# Editing a nanobody against a bacterial arginine repressor

The arginine repressor is a bacterial DNA-binding protein that regulates the genes of arginine metabolism. Here it was the target for a series of nanobody variants.

Target sequence: MARLGRSTTPHVGHAWRAPLDEGEPVTKSQRQHRVSEIIEAEVVSTAAQIVTHLKKDGIAATQATVTRDLQEIGAVKSRDDDGHRRFKLPEQPSRGSAPLDHLRRMMGEWAVAIDNAGHLVVIRTPPGCAHVVASALDRSSLQGVLGTVAGDDTILVIAKENYGGTTLRDDLCRLSGLEISVKGKK

Starting nanobody sequence: QVQLVESGGGVVQPGRSLRLSCAASGFDLSTSNMGWYRQAPGKQRELVAYIFVVVNEKRYADSVKGRFTISRDNSKNTMYLQMNSLKPEDTAVYYCAREDPPDPDGYYWGQGTQVTVSS

Predicted starting complex, target first:
Amino acid sequence: MARLGRSTTPHVGHAWRAPLDEGEPVTKSQRQHRVSEIIEAEVVSTAAQIVTHLKKDGIAATQATVTRDLQEIGAVKSRDDDGHRRFKLPEQPSRGSAPLDHLRRMMGEWAVAIDNAGHLVVIRTPPGCAHVVASALDRSSLQGVLGTVAGDDTILVIAKENYGGTTLRDDLCRLSGLEISVKGKK
Amino acid sequence: QVQLVESGGGVVQPGRSLRLSCAASGFDLSTSNMGWYRQAPGKQRELVAYIFVVVNEKRYADSVKGRFTISRDNSKNTMYLQMNSLKPEDTAVYYCAREDPPDPDGYYWGQGTQVTVSS
């Protein structure tokens, strides 16, 4: 008799849990974010293919759930340049650029200082303005951002490890028009 | 471990084109801000073109706007500089560079590749 045997058998009170095969629970927002990433990066044309990718990420979802996710994020099936039908988010002149253009305007208007300590980038704003900039950051889906926390006049932006805080800081400075400390990069 | 190797330089006539390559190793160029600099004899090194990878923006020196294009192929870990409509004033040693925070010197540099535009 081994604890391993009992921990793998169901109970129910049952002895063991089937949920390990289903992956970890995630919010709707978390799942939909990952679905967006999958269809941008991979040639997939069915909800079942997306369910398979989510399972590799540890996210449990049914085909019905993924189908609703695709509808809610606005995905459509269309032919790519190679003739393959695949899910895509609608290609719009403003999709990647409209959120980034909005972020540029908000950073340019409200960011008064940007600095970093390691992977932590700090944006200062006038009192009460941090949420406007933080919301624009969130909507832009910038690569290299792990997350943000906004106070009243301060935003903490956390850089992903592979990018680092100085890279993220410099790029945010580029958007805001604040001086970049790297020589020769006006 | 970080290594940058430029290639593709040479002697060309005015009005012609060259493409420079910068093969990177020891890091992933897709997550690094990088660019091309050049240094003519007796002059200071100057920025030619630069990529900001998070915001996906490119910057060019005024003297090369419309003629030069910076790009990269992440699958080959290689950065390029397409130089069209070359002028004698473009004659210089061209260097690729990667920003190196927190290094106070600021950059990793390649050895450079010579571009000579002869009239």

The site lay toward the target's C-terminus, on a helix carrying Asp170, Asp171 and Arg174, together with neighboring loops and the tail of the chain. Residues are numbered sequentially along each chain, without an antibody numbering scheme.

Each design made one edit to the baseline, meaning the best sequence so far, which at first was the starting nanobody. Every change in binding described here, like every structure, was estimated by computer rather than measured.

## Design 1: Phe52Leu

Phe52Leu, in the nanobody's second binding loop (CDR2), was predicted to bind much more weakly than the baseline. The phenylalanine ring had rested against Asp171 and Arg174 on the target helix, and with leucine the nanobody could not be placed reliably.

Even charged residues have carbon stretches that a flat ring can cover. Leucine is hydrophobic too, but smaller and branched, so greasiness alone was apparently not enough.

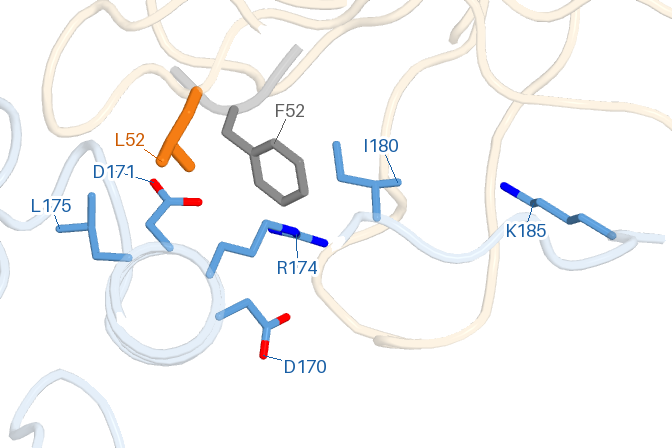
Phe52Leu near target Asp171 and Arg174, with the old side chain in gray, the new one in orange and target residues in blue. Here and below, any dashes link polar atoms that lie close in one sampled model; the text goes by what most predictions agree on, which may be fewer bonds.

## Design 2: Phe52Gln

The Phe52Gln variant was expected to be a far weaker binder than the baseline. Glutamine can in principle hydrogen bond to both aspartate and arginine, but no dependable complex emerged to show it doing so. A flexible amide was probably a poor substitute for the broad surface that the ring offered the helix.

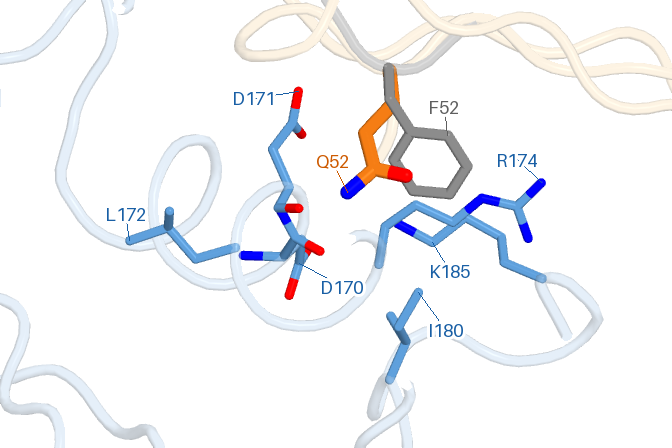
Phe52Gln laid onto the baseline pose, beside target Asp170, Asp171 and Arg174.

## Design 3: Phe52Ile

Phe52Ile was far inferior to the baseline by the score. Its binding geometry was uncertain, so nothing could be said about new contacts. Isoleucine branches right next to the backbone and likely lacked the reach to lie across target Asp171 and Arg174 as phenylalanine had.

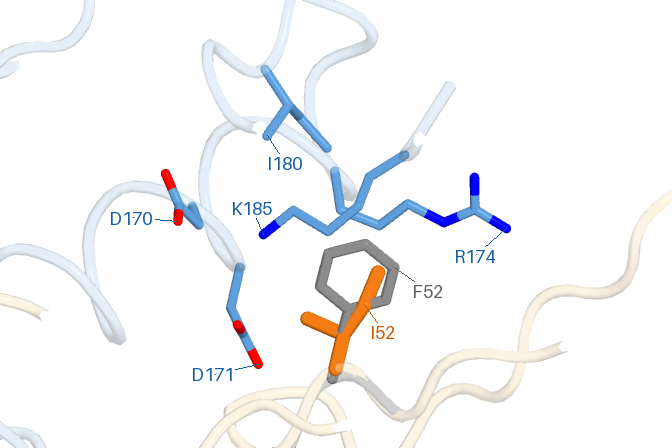
Phe52Ile superimposed on the baseline pose, with target Asp171, Arg174 and Ile180.

## Design 4: Phe52Asp

The Phe52Asp edit was predicted to be very harmful, and it left no trustworthy arrangement of the two proteins. It removed the ring and put a negative charge where target Asp170 and Asp171 had been close by. Repulsion may have contributed, although the uncharged replacements had also fared badly, which made the missing ring the simpler explanation.

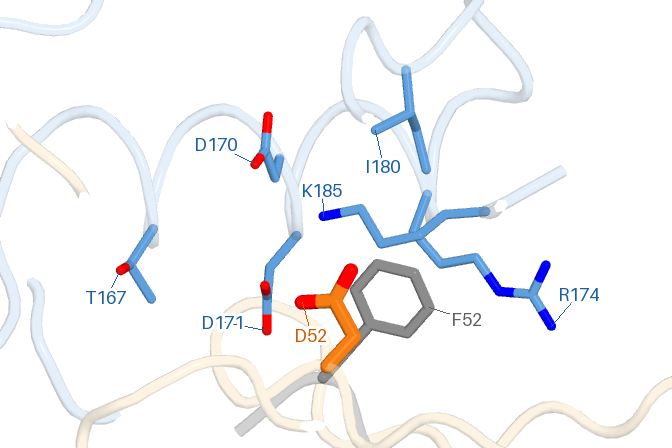
Phe52Asp placed on the baseline pose, near target Asp170, Asp171 and Arg174.

## Design 5: Val53Gln

With Val53Gln, one step along CDR2, the nanobody was predicted to bind much more weakly. Valine had leaned on target Tyr163, while its backbone hydrogen bonded to target Gln143 and Asp171. The glutamine variant had no well-defined binding mode. A longer, polar side chain may have fitted poorly against the tyrosine or shifted the backbone that made those bonds.

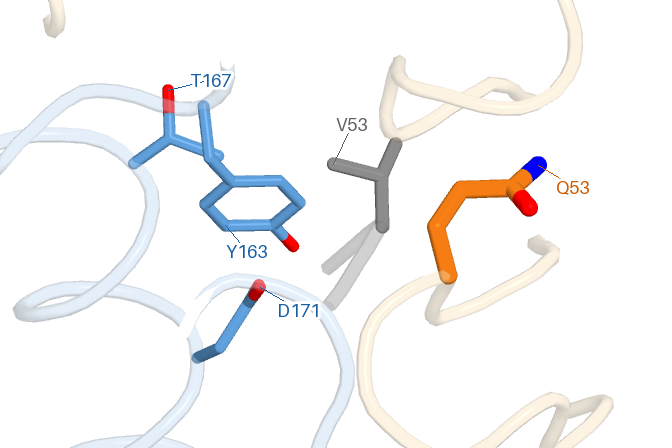
Val53Gln with target Tyr163, Thr167 and Asp171.

## Design 6: Val53Trp

Val53Trp was expected to make a far weaker binder than the baseline. Tryptophan can stack with a tyrosine, but the modelling gave no reliable sign that it took over valine's contact with target Tyr163. Its double ring may have been too bulky for a spot where the nanobody backbone ran so close to the target.

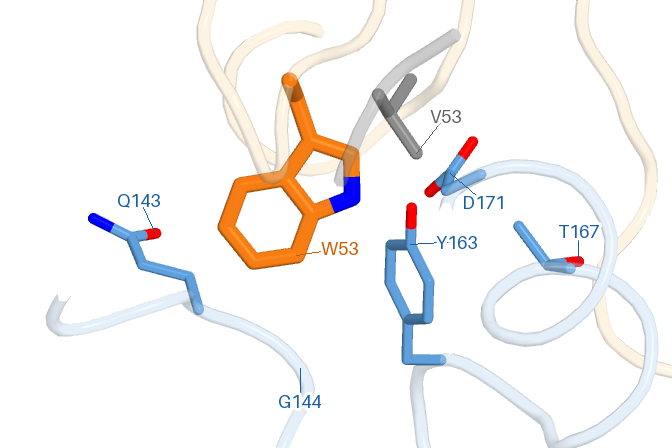
Val53Trp among target Gln143, Gly144, Tyr163 and Asp171.

## Design 7: Val53Asn

Val53Asn was inferior to the baseline by the score, though less severely than the glutamine and tryptophan variants. Its placement on the target was also doubtful, so contacts could not explain the milder loss. Asparagine is nearer to valine in size, but polar. Together, these edits suggested that a compact, nonpolar side chain suited target Tyr163, and Val53 stayed.

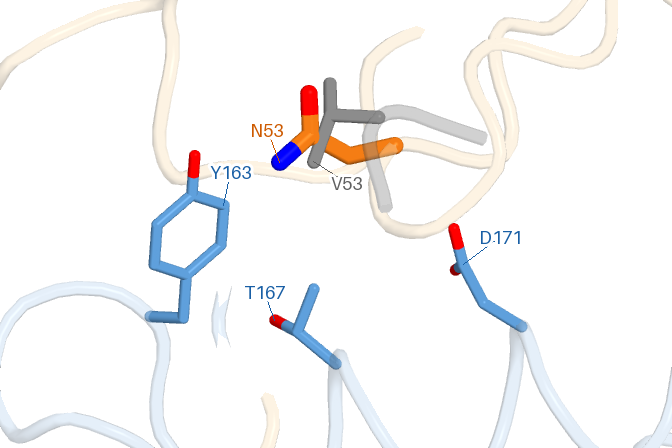
Val53Asn overlaid on the baseline pose, next to target Tyr163, Thr167 and Asp171.

## Design 8: Val54Ile

The CDR2 edit Val54Ile was predicted to be very harmful. Valine had nestled among target Leu142, Tyr163, Leu168 and Asp171, with a hydrogen bond from its backbone to Asp171. Isoleucine adds just one carbon, yet the variant found no convincing fit. One plausible reading is that valine already filled this largely hydrophobic hollow, and extra bulk pushed the loop away.

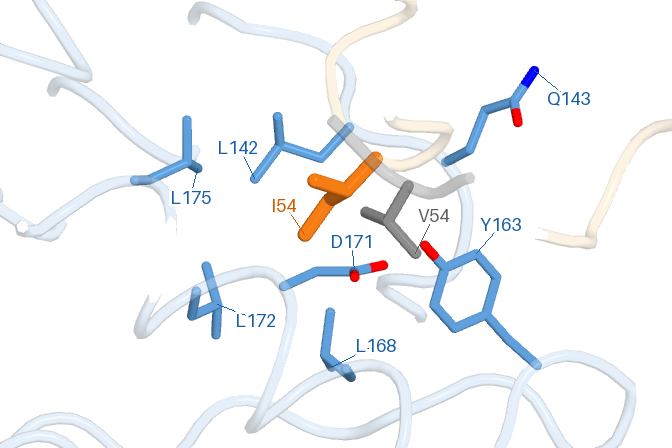
Val54Ile with target Leu142, Tyr163, Leu168 and Asp171.

## Design 9: Asn33Thr

Asn33Thr, in CDR1, was predicted to bind far more weakly than the baseline. Asparagine had hydrogen bonded to target Asp171, the same residue held by the CDR2 backbone. The threonine complex was too uncertain to interpret. Threonine can donate a hydrogen bond, but its hydroxyl sits closer to the backbone and may have fallen short.

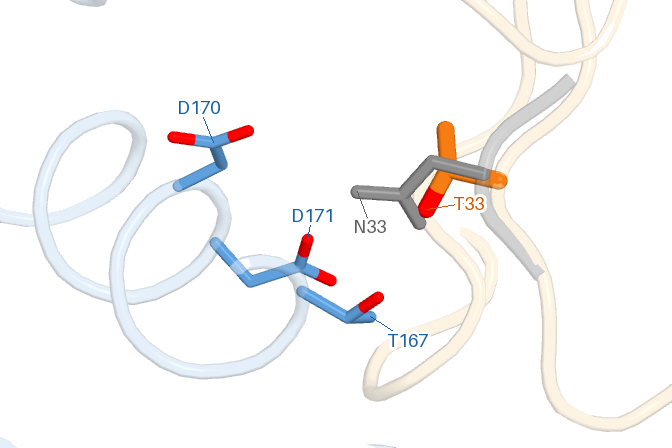
Asn33Thr laid onto the baseline pose, with target Thr167, Asp170 and Asp171.

## Design 10: Glu57Lys

The charge reversal Glu57Lys, in CDR2, was expected to give a much weaker binder. Glutamate had formed salt bridges with target Arg104 and Arg174, and the lysine variant could not be positioned with confidence. The edit presumably traded that attraction for repulsion, since lysine and arginine are both positive.

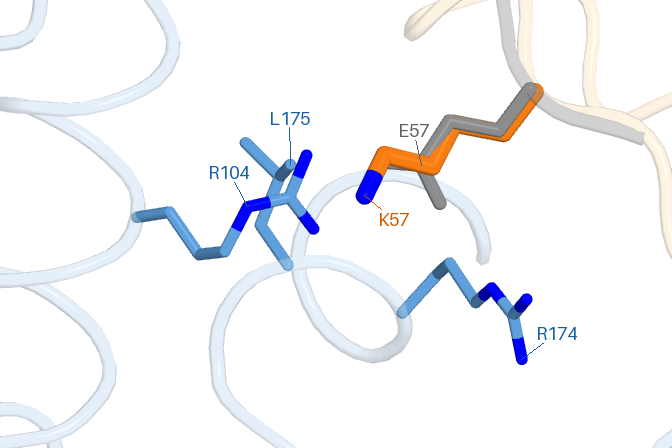
Glu57Lys superimposed on the baseline pose, beside target Arg104, Arg174 and Leu175.

## Design 11: Val55Thr

Val55Thr, also in CDR2, was far inferior by the score. Valine had touched target Asp171 and Leu175 and added another backbone hydrogen bond to Asp171. No reliable structure showed what threonine did instead. The two side chains are nearly the same shape, with a hydroxyl replacing a methyl, so the likely cost was putting a polar group against the target's leucine.

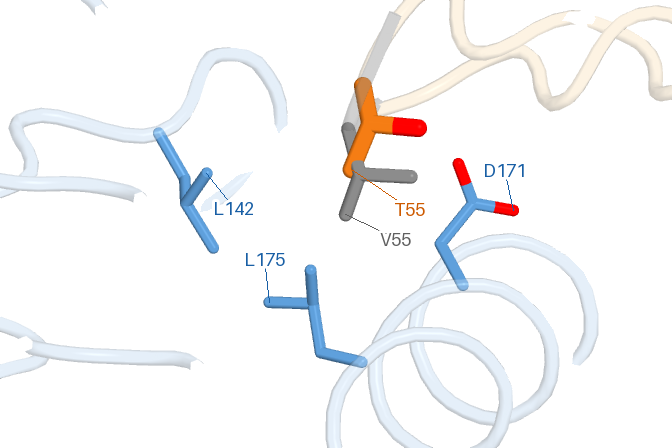
Val55Thr placed on the baseline pose, near target Leu142, Asp171 and Leu175.

## Design 12: Asn33Ser

Back in CDR1, Asn33Ser was predicted to be very harmful. The asparagine that bonded to target Asp171 was gone, and the nanobody's orientation became unclear. Serine has threonine's short reach without its methyl group, so the shared problem was more likely the loss of the longer amide than crowding.

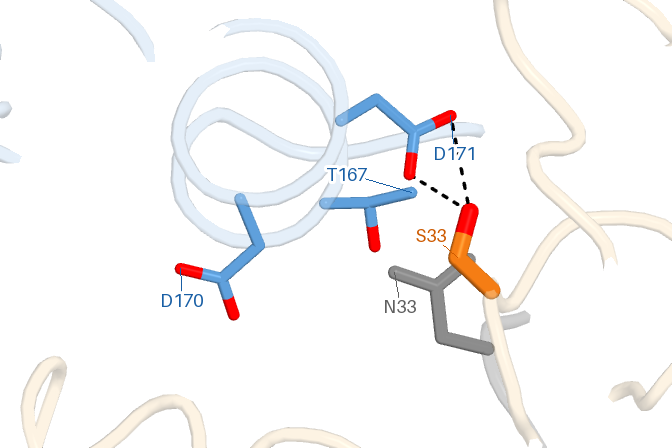
Asn33Ser alongside target Thr167, Asp170 and Asp171.

## Design 13: Phe52Asn

The Phe52Asn variant was predicted to bind much more weakly than the baseline, which was still the starting nanobody. It yielded no credible complex. Asparagine resembles aspartate without the charge, so this again pointed to the lost ring contact with target Asp171 and Arg174.

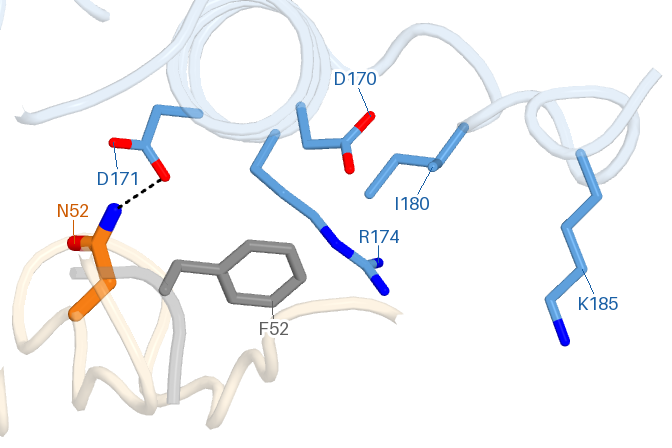
Phe52Asn with target Asp171, Arg174 and Ile180.

## Design 14: Glu99Lys

The charge reversal Glu99Lys, in CDR3, was expected to give a much stronger binder, and it became the baseline. Glutamate had made a salt bridge with target Lys185, but it had also sat close to the negative charge of target Asp170. Lysine gave up the Lys185 pairing and formed a salt bridge with Asp170.

Contacts shifted elsewhere too. The nanobody's framework residue Tyr37 now lay against target Val182 and hydrogen bonded to its backbone, and the backbone of nanobody Pro101 bonded to target Thr166. Nanobody Val54 lost its contact with target Leu168. Turning repulsion into attraction on the helix seemed to be worth more than a salt bridge near the end of the target chain.

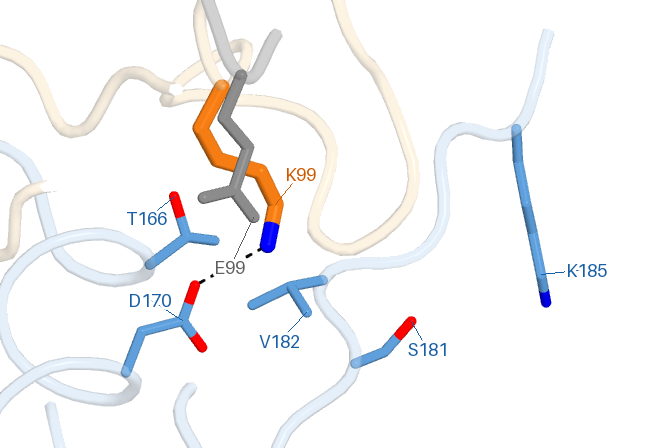
Glu99Lys among target Thr166, Asp170, Val182 and Lys185.

## Design 15: Pro102Tyr

With Pro102Tyr added to CDR3, the nanobody was predicted to bind far more tightly than the Glu99Lys baseline. Proline had made no consistent contact with the target. Tyrosine settled against target Gly118, His119 and Gly164 and hydrogen bonded to the backbone of target Glu161, while its own backbone bonded to target Thr166.

Its neighbors in the loop also gained hydrogen bonds, from the Asp100 backbone to target Thr166 and from the Pro101 backbone to the backbones of target Gly165 and Thr166. Glycines leave the main chain exposed, which probably suited a flat ring tipped with a hydroxyl. Removing proline also frees a backbone NH and may have let the loop lie closer, though this edit could not separate those effects. The new baseline carried both Glu99Lys and Pro102Tyr.

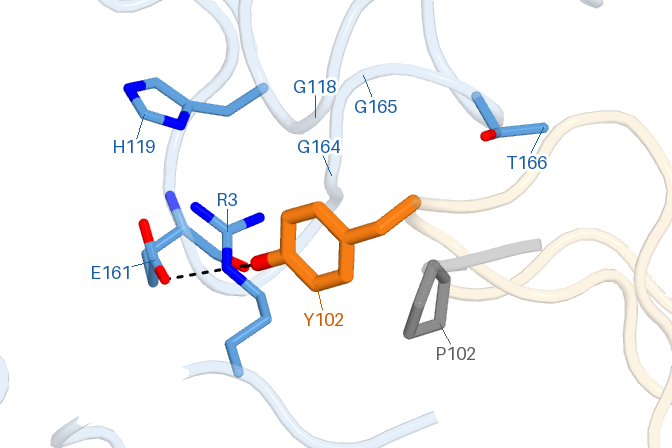
Pro102Tyr with target Gly118, His119, Glu161, Gly164 and Thr166.

## Design 16: Phe52His

Phe52His, in CDR2, was far inferior to the updated baseline by the score. In that baseline, phenylalanine touched target Ile180 as well as Asp171 and Arg174, whereas histidine left the binding mode unresolved. Histidine is flat and aromatic, but smaller and more polar, which suggested that the ring's size and hydrophobicity mattered along with its shape. Phe52 was kept.

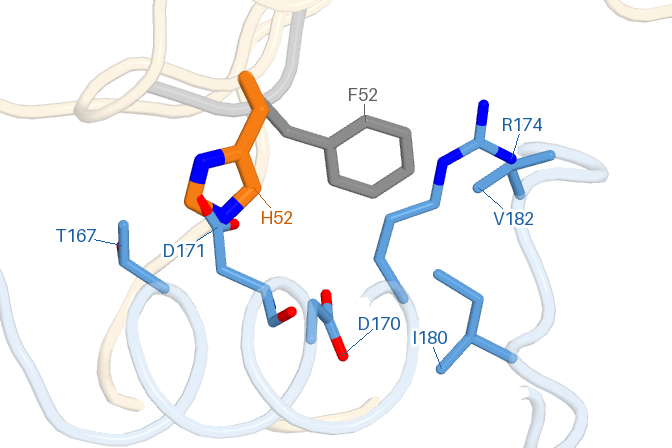
Phe52His overlaid on the baseline pose, beside target Asp171, Arg174 and Ile180.

## The resulting nanobody

The best overall was design 15, which combined Glu99Lys and Pro102Tyr. It was expected to be a far stronger binder than the starting nanobody, and its interface was modelled with confidence. In it, nanobody Val54 again touched target Leu168.

Final nanobody sequence: QVQLVESGGGVVQPGRSLRLSCAASGFDLSTSNMGWYRQAPGKQRELVAYIFVVVNEKRYADSVKGRFTISRDNSKNTMYLQMNSLKPEDTAVYYCARKDPYDPDGYYWGQGTQVTVSS

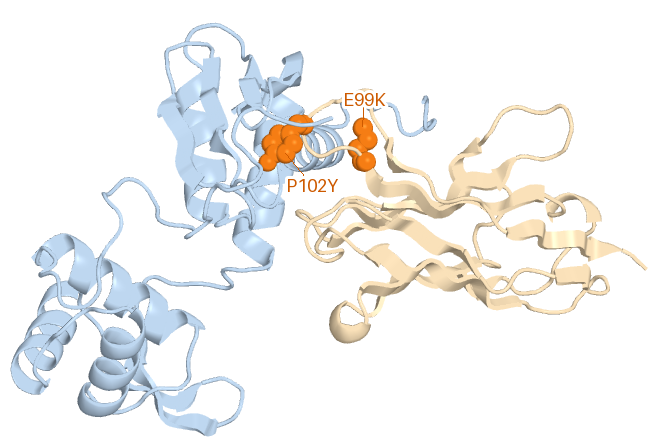
The whole final complex, with the target in pale blue, the nanobody in pale orange and the Glu99Lys and Pro102Tyr side chains as orange spheres.

## What this target wants from a binder

The predictions favored an interface centered on target Asp171, hydrogen bonded by nanobody Asn33 and the backbone of Val53, Val54 and Val55. Around it, they preferred a large nonpolar ring at nanobody position 52 and compact hydrophobic side chains at 53 to 55. They also favored matching charge locally, with a negative residue at 57 for target Arg104 and Arg174, and a positive one at 99 for target Asp170.

Tyrosine at nanobody position 102 extended the modelled interface onto the target loops around His119 and Gly164. Framework residues Tyr37, Leu47 and Trp109 met the target's tail, although no edit tested their importance.

The predictions argued against replacing nanobody Phe52 with smaller or more polar residues, shortening Asn33, adding bulk at 53 or 54, adding polarity at 53 or 55, and facing the target with a like charge at 57 or 99. Close to target Asp171, even edits as conservative as Val54Ile and Val55Thr were predicted to be very harmful.